A nanobody against a Pseudomonas Knr4/Smi1-like protein

A phenylalanine on a surface loop is the landmark of this site on the Knr4/Smi1-like domain-containing protein of Pseudomonas. Nearby lie leucines, a helical tryptophan and several acidic residues. All structures and binding outcomes described here come from computation, and none has been measured.

Target sequence: MDFEIFERLIDDARQRQPIWFELETDQPPNASQIQHAQQQLNCLLPDDYLRFISRHGGGFFALGTVYSLDPDSSLNLVQLNQQYAALRGQHVLFSDNGCGDLYGFAIRDGRCLPRVSIYRHDDERWSSFAPADFLQFLLAHCVNYQERT

Starting nanobody: QVQLVESGGGLVQAGGSLKVSCAASGRTSSINSMAWFRQAPGKEREFVSGILRNGAARYADSVKGRFTISRDNTKNTVSLQMDSLKPEDTAVYYCAASSTGGGGFFLVDALDYWGQGTQVTVSS

Computed backbone of the complex, before any changes:
């Protein structure tokens, strides 16, 4: 998904549902914090993830959560990937559903693939997720909550 | 079905401290979000604090820095430590829970289960 289109859809959601954005987000990372996170993970993070975090901070974001690079956050990506090291396999975790399932980027050749994967606790396996595009995932995960007809 | 029972409310002087607790029972393994709301007489129920299963928490601006939410997933309890209490904190405090995803616990409509409430009264 184009990042400018994503930003327009987020702006539209802010205008329609300002209450969804009342929780404080995490602090956007600076370049040094991004470099440190990637060194700790021994992996390059996806461009769309880094653009999102640098613009919006992460943590709690609207109705969802996205692990951030804020070193003071309880939703810090590096810290949570260390905590869940036994489950992540060859993935970098970036969110969860709070019920045992994890969302992650598969790692290949020292870098994250720009596609969403899911670990389902019921079958203890990683599989592909739909939508697999990270920005489309965020729109579904964070801003389509409880839309009424 | 999930049942929520609050305890620990009471009367306290301004500047004092109080801890309220909530015990969850039933199908608790499906609960992701737990939150505290409060309602003063003649006002709408308002968000106080929420916490996810992984311990990530947020606070309403009016209580930030004074209240601390904590969660014990093995006992299925959530607690709210309330320090530096003000008369404006006087309300019935409700525990709430939801099985749905993450960050929406500040919205009344996103919470599936509610307790009966516990009265907190802060005298001047």
């Amino acid at each position: 998904m184009d990042f400018e289109i994503f930003e327009r859809l987020i702006d539209d959601a802010r205008q329609r549902q300002p209450i969804w954005f009342e929780l404080e987000t995490d602090q956007p990372p600076n370049a040094s914090q991004i470099q440190h996170a990637q060194q700790q993970l021994n992996c390059l993070l996806p461009d769309d993830y880094l653009r999102f975090i640098s613009r919006h901070g992460g943590g709690f974001f609207a109705l969802g959560t996205v692990y951030s690079l804020d070193p003071d956050s309880s939703l810090n990506l590096v810290q949570l990937n260390q905590q869940y090291a036994a489950l992540r396999g060859q993935h970098v975790l970036f969110s969860d559903n709070g019920c045992g399932d994890l969302y992650g980027f598969a790692i290949r050749d020292g870098r994250c693939l720009p596609r969403v994967s899911i670990y389902r606790h019921d079958d203890e396996r990683w599989s592909s997720f739909a939508p697999a595009d990270f920005l489309q995932f965020l729109l579904a995960h964070c801003v389509n909550y409880q839309e009424r007809t | 079905q999930v049942q929520l029972v609050e305890s620990g409310g009471g009367l306290v002087q301004a500047g004092g401290s109080l801890k309220v607790s909530c015990a969850a029972s039933g199908r608790t393994s499906s609960i992701n979000s737990m939150a505290w709301f409060r309602q003063a007489p003649g006002k709408e129920r308002e968000f106080v604090s929420g916490i996810l299963r992984n311990g990530a928490a947020r606070y309403a601006d009016s209580v930030k820095g004074r209240f601390t939410i904590s969660r014990d997933n093995t006992k299925n309890t959530v607690s709210l430590q309330m320090d530096s209490l003000k008369p404006e904190d006087t309300a019935v405090y409700y525990c709430a829970a939801s099985s749905t995803g993450g960050g929406g616990f500040f919205l009344v409509d996103a919470l599936d289960y509610w307790g009966q409430g516990t009265q907190v009264t802060v005298s001047s």

Numbering is sequential along each chain. At the start, the binder's Leu52, Ala56, Arg58 and Phe105 gather around that phenylalanine, Phe60, while its Phe106 and Leu107 meet the target's helix at Trp20 and Ile19. Each mutant is compared with the template, the best design so far.

With G101S and G104F, predicted binding is greatly reduced. Both CDR3 glycines only brush the target's Leu63, and the mutant finds no reliable placement. The loop may lack room for the new side chains, or need conformations that glycine adopts easily.

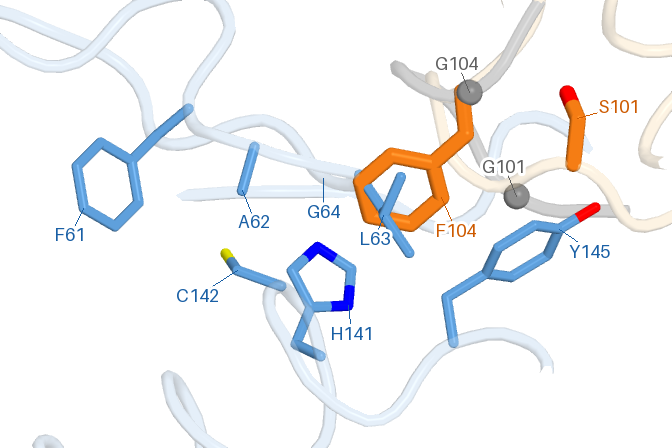
G104F and G101S, laid onto the template's pose near target Leu63 and Tyr145, with old side chains gray, new ones orange and target residues blue. In every panel, a dashed line is a polar contact in that particular model; a bond that most other predictions lack is treated as absent in the text.

Pairing A56L with G104M sharply reduces predicted binding. The binder's Ala56, in CDR2, rests against the target's Phe60 and Leu75. Leucine suits such greasy neighbors in principle, but no dependable complex emerges, and crowding at either changed position could be responsible.

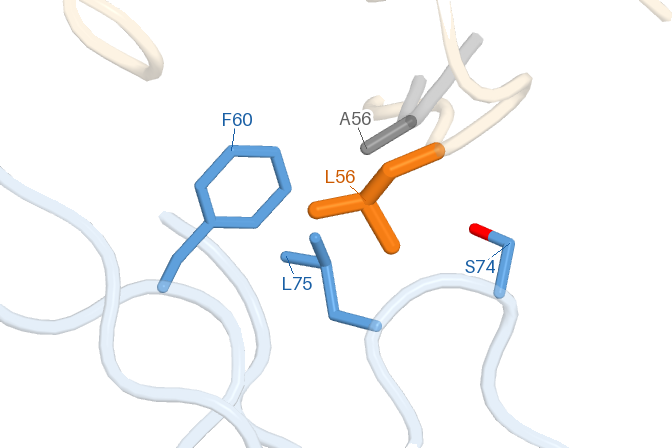
A56L beside target Phe60, Ser74 and Leu75.

For G101S with V108R, predicted binding is much reduced. The binder's Val108 has no lasting contact to lose, while Gly101 grazes the target's Leu63 and Asn97. The mutant's position is uncertain, as with the earlier Ser101 mutant, which casts suspicion on serine without isolating it.

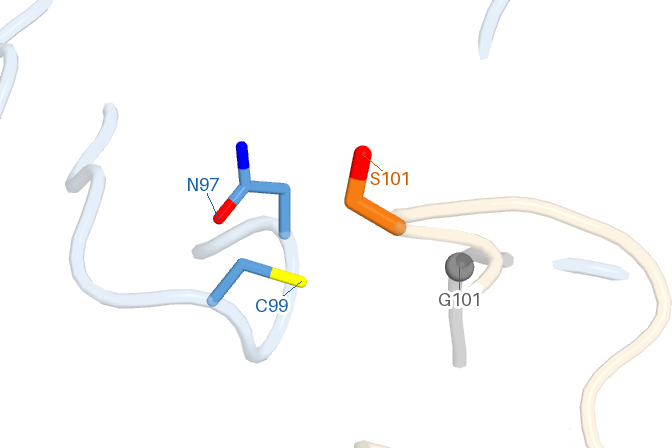
G101S, overlaid on the template's pose, with target Asn97 and Cys99.

The changes S30M and L52E leave predicted binding greatly reduced, with no trustworthy pose. Ser30 in CDR1 hardly reaches the target's Cys99, but Leu52 in CDR2 lies against its Phe60. Burying a carboxylate beside that ring would probably be costly.

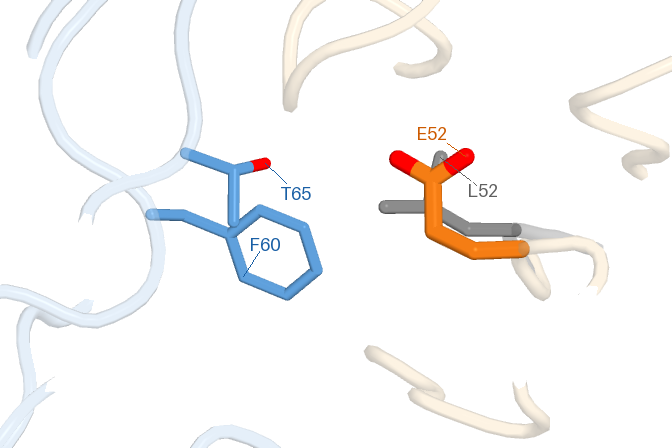
L52E with target Phe60 and Thr65.

When S30E accompanies L107F, predicted binding is reduced by a wide margin. The binder's Leu107 leans on the target's Ile19, and the mutant has no settled orientation. A rigid ring may fit poorly there, or the added charge may be unwelcome on an already acidic target.

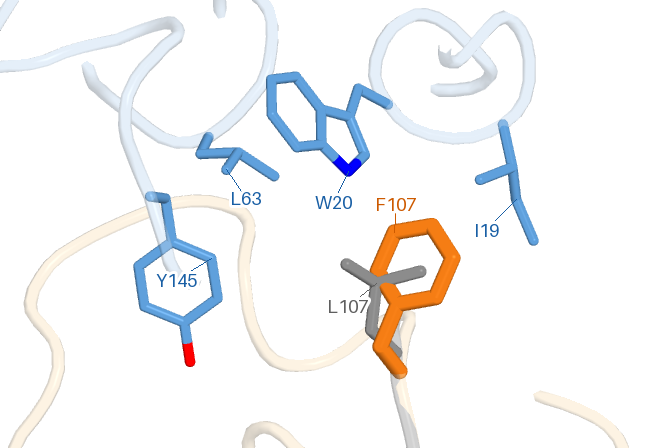
L107F, superimposed on the template's pose, among target Ile19, Trp20, Leu63 and Tyr145.

R53Y and A56Y together bring a steep reduction in predicted binding. Large rings replace the binder's Arg53, which skims the target's Gly98, and Ala56, which sits on its Phe60 and Leu75. No convincing complex forms, so the contacts cannot show which ring is the trouble.

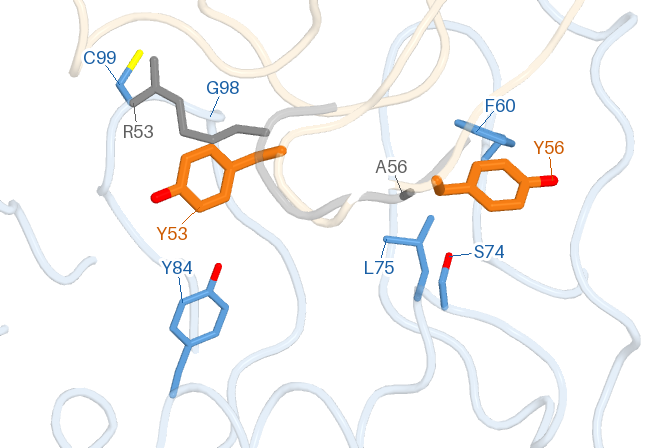
A56Y and R53Y near target Phe60, Leu75, Tyr84 and Gly98.

In the N32M, F106T mutant, predicted binding is heavily reduced and the pose is unreliable. The binder's Asn32 lies against target Gly98, and its Phe106 covers target Trp20 and Leu23. Small, polar threonine would plausibly leave that hydrophobic patch bare, though methionine may contribute to the loss.

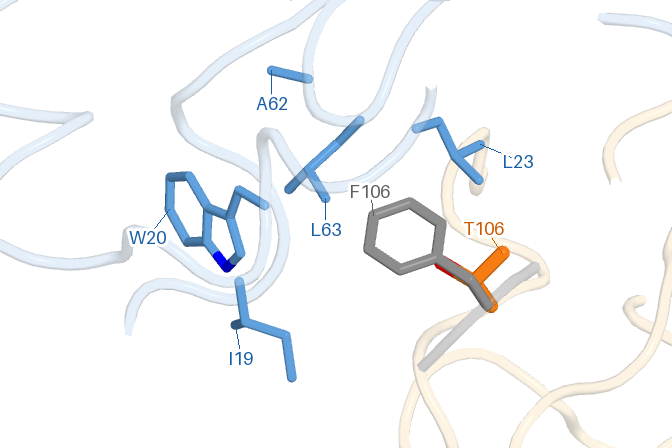
F106T, set onto the template's pose, with target Ile19, Trp20, Leu23 and Leu63.

Combining S30M with G104Y greatly reduces predicted binding. The original residues only graze the target, at Cys99 and Leu63 respectively, yet the mutant cannot be placed with confidence. Phenylalanine, methionine and tyrosine at binder position 104 have now fared alike, suggesting little room there.

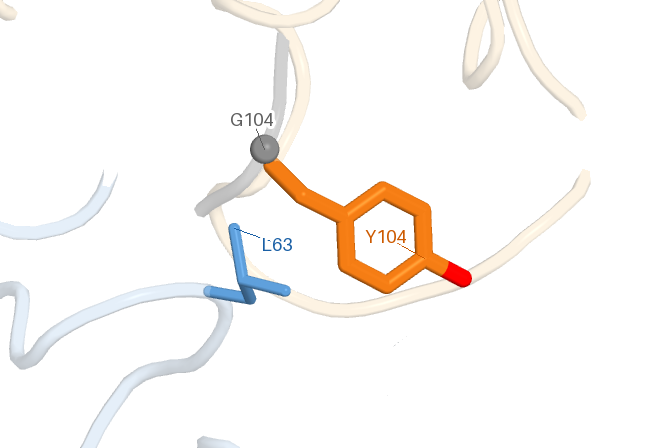
G104Y next to target Leu63.

With R58G and G104A, predicted binding is greatly improved, and this mutant becomes the template. The binder's Arg58 looks valuable: it packs against the target's Leu23 and Phe60, hydrogen-bonds to the Glu24 backbone and forms a salt bridge with Asp26. Glycine gives up nearly all of this. Meanwhile the binder's Ala104 settles against target Leu63, so a methyl group apparently fits where larger groups may not. Either that packing or relief from a bulky arginine could explain the gain.

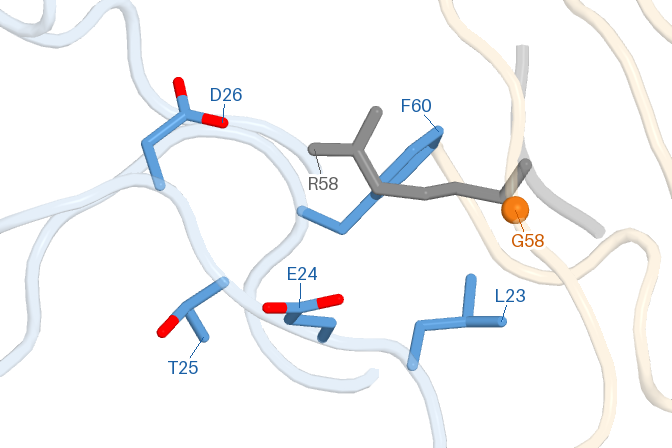
R58G with target Leu23, Glu24, Asp26 and Phe60.

Adding A56P and G102D reduces predicted binding severely. The binder's Pro56 keeps alanine's contacts with target Phe60 and Leu75, and Asp102 still brushes target Leu63 and Asn97, losing only a faint touch on Gly64. These contacts explain little; backbone strain or the new charge may matter more.

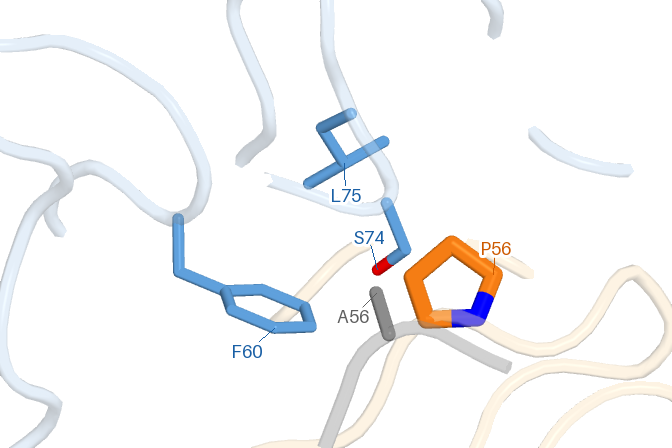
A56P against target Phe60, Ser74 and Leu75.

For G55P with L107E, predicted binding is strongly reduced, and no credible pose remains. In the template, the binder's Gly55 passes close to target Ser74, and Leu107 packs against target Ile19 and Trp20. Proline could distort the CDR2 turn, while glutamate is a poor partner for those nonpolar side chains.

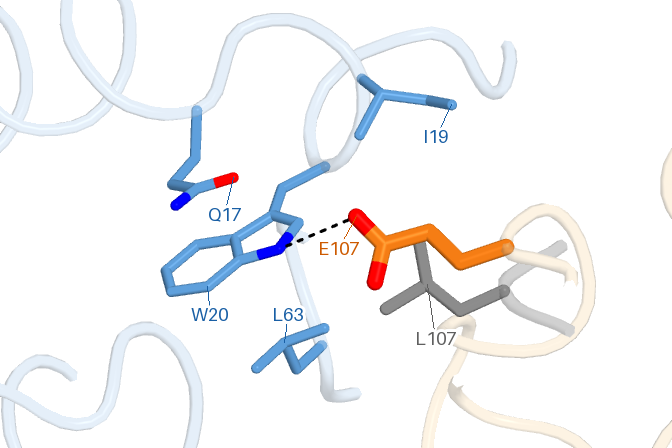
L107E near target Gln17, Ile19, Trp20 and Leu63.

S99V and F105Q produce a large reduction in predicted binding. The binder's Ser99 is marginal, near target Gly98 and Cys99, whereas its Phe105 spans target Leu23 and Phe60. The mutant's placement is doubtful, perhaps because a polar amide cannot replace the ring's broad hydrophobic face.

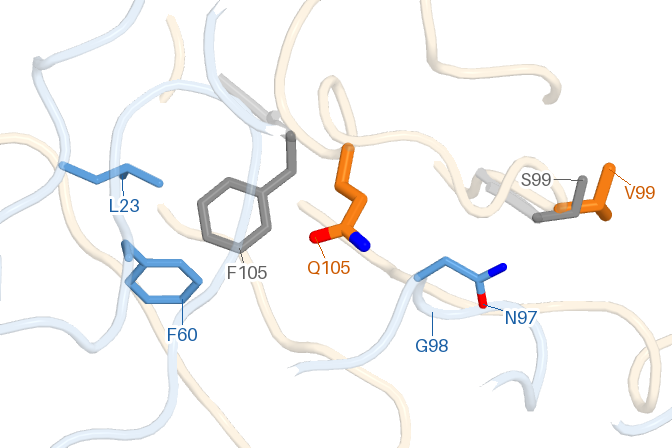
F105Q and S99V with target Leu23, Phe60, Asn97 and Gly98.

When R53A joins A56Y, predicted binding is improved, and both changes pass into the template. Binder position 53 has no steady contact before or after. Tyr56 retains alanine's packing on the target's Phe60 and Leu75, extends it to Asp26 and Gly59, and hydrogen-bonds to Asp26 and the Phe60 backbone. The binder's Asn54 gains a hydrogen bond to the backbone of target Ser74. In exchange, Leu52 slips off target Phe60, Leu107 leaves target Ile19, and Gly103 loses its backbone hydrogen bond with target Leu63.

The same tyrosine fared badly alongside R53Y, when the binder still had Arg58. Since it now reaches that arginine's former partner, Asp26, R58G may have cleared its way. Alternatively, Tyr53 may have been the obstacle.

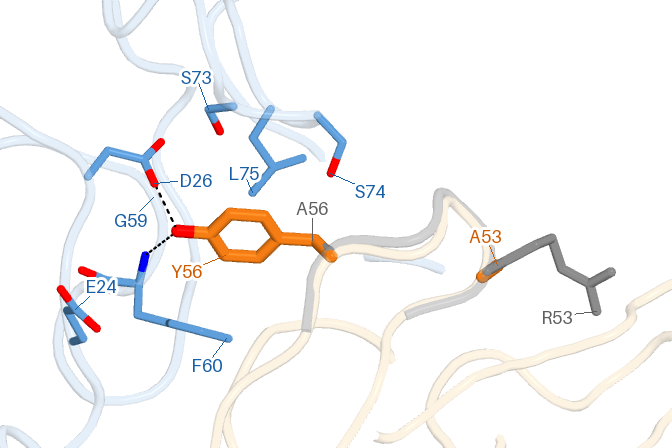
A56Y and R53A, with target Asp26, Gly59, Phe60 and Leu75.

N32L with F105R leaves predicted binding much reduced and the complex unresolved. The binder's Asn32 hydrogen-bonds to the backbone of target Gly98, which leucine's side chain cannot do. Arginine at 105 would bring charge to the target's Leu23 and Phe60, probably a mismatch, as glutamine may have been.

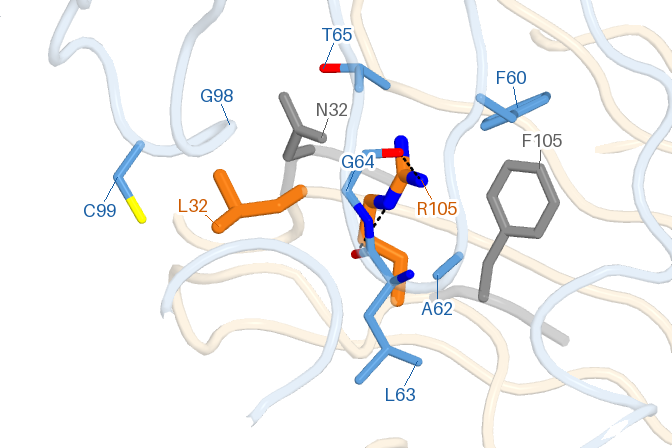
F105R and N32L near target Phe60, Leu63 and Gly98.

The L52G, N54Q mutant shows greatly reduced predicted binding and no firm pose. The binder's Leu52 now only grazes target Thr65, but it may still support CDR2. Glutamine at 54 keeps the amide, yet its extra length could spoil the hydrogen bond to the backbone of target Ser74.

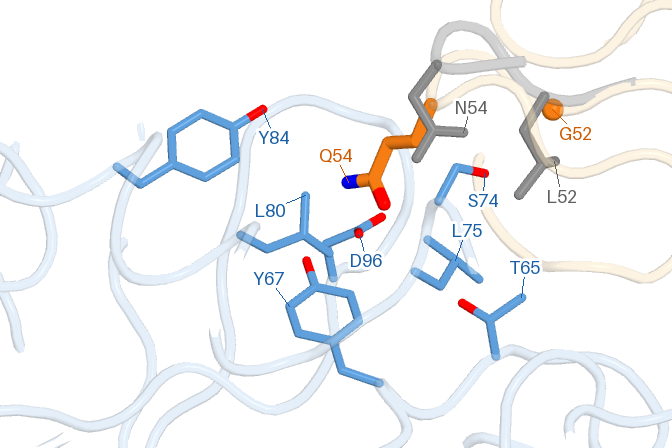
N54Q and L52G, laid onto the template's pose, with target Thr65, Ser74 and Leu75.

With N32S and G58I, predicted binding is sharply reduced, again without a reliable complex. Serine may be too short to reproduce the binder's Asn32 hydrogen bond to target Gly98. Isoleucine refills the space by target Leu23 and Phe60, where it could crowd the binder's Tyr56.

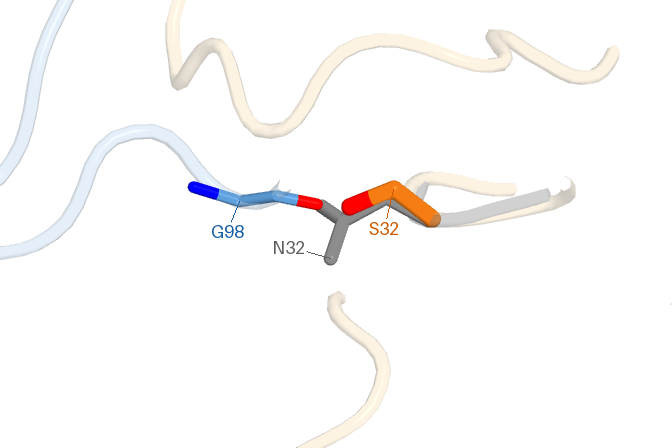
N32S, overlaid on the template's pose, beside target Gly98.

For F106L with V108G, predicted binding is improved, and both changes are kept. The binder's Phe106 touches the target's Ile19, Trp20, Leu23 and Leu63; leucine retains only Ile19 and Leu23. Position 108 makes no steady contact either way. Around them the loop readjusts: Gly103 regains its backbone hydrogen bond with target Leu63, and Leu107 packs on that residue as Ala104 stops doing so. The binder's Asp61 also comes near target Glu22, a likely repulsion. A leaner hydrophobe or a more flexible backbone may seat CDR3 better, but their effects cannot be separated.

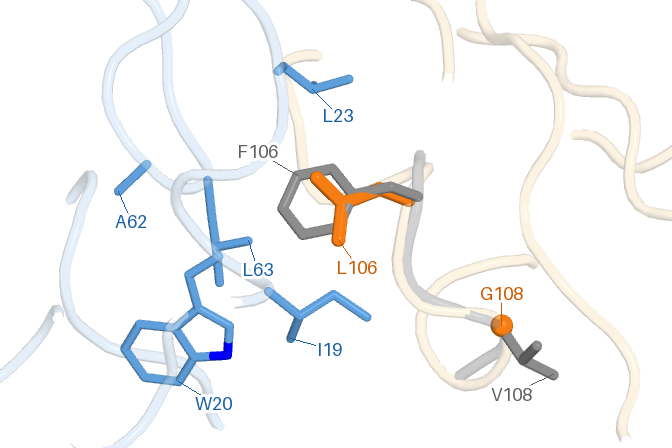
F106L and V108G, with target Ile19, Trp20, Leu23 and Leu63.

This mutant is the best design overall, carrying R53A, A56Y, R58G, G104A, F106L and V108G. Its predicted binding is greatly improved over the start, and its interface is modelled with confidence.

Final nanobody: QVQLVESGGGLVQAGGSLKVSCAASGRTSSINSMAWFRQAPGKEREFVSGILANGYAGYADSVKGRFTISRDNTKNTVSLQMDSLKPEDTAVYYCAASSTGGGAFLLGDALDYWGQGTQVTVSS

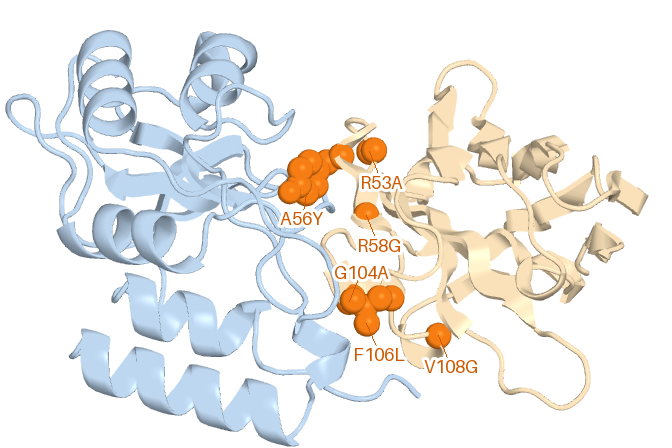
The final complex, with the target pale blue, the binder pale orange and side chains that differ from the start as orange spheres.

The predictions favor hydrophobic cover for the target's Ile19, Trp20, Leu23, Phe60 and Leu63. The binder supplies it through Phe105, Leu106 and Leu107, helped by framework Phe47. Tyrosine at 56 adds both packing on target Phe60 and a hydrogen bond to Asp26, in a setting with small residues at binder positions 53 and 58.

They also favor a slim CDR3 stretch that can pair with the target's backbone: Gly101 bonds with target Asn97, and Gly103 and Ala104 with target Leu63. The binder's Asn32 likewise holds the backbone of target Gly98. Its Lys64 and Asp112 form salt bridges with target Glu24 and Arg148, while its Asp61 and Asp109 remain near like charges, target Glu22 and Glu147.

Since changes come in pairs, individual verdicts are tentative. The predictions argue against bulk at binder position 104, polar or charged side chains at 105 to 107, a ring at 107, proline at 55 or 56, and replacement of Asn32, Leu52 or the glycines at 101 and 102.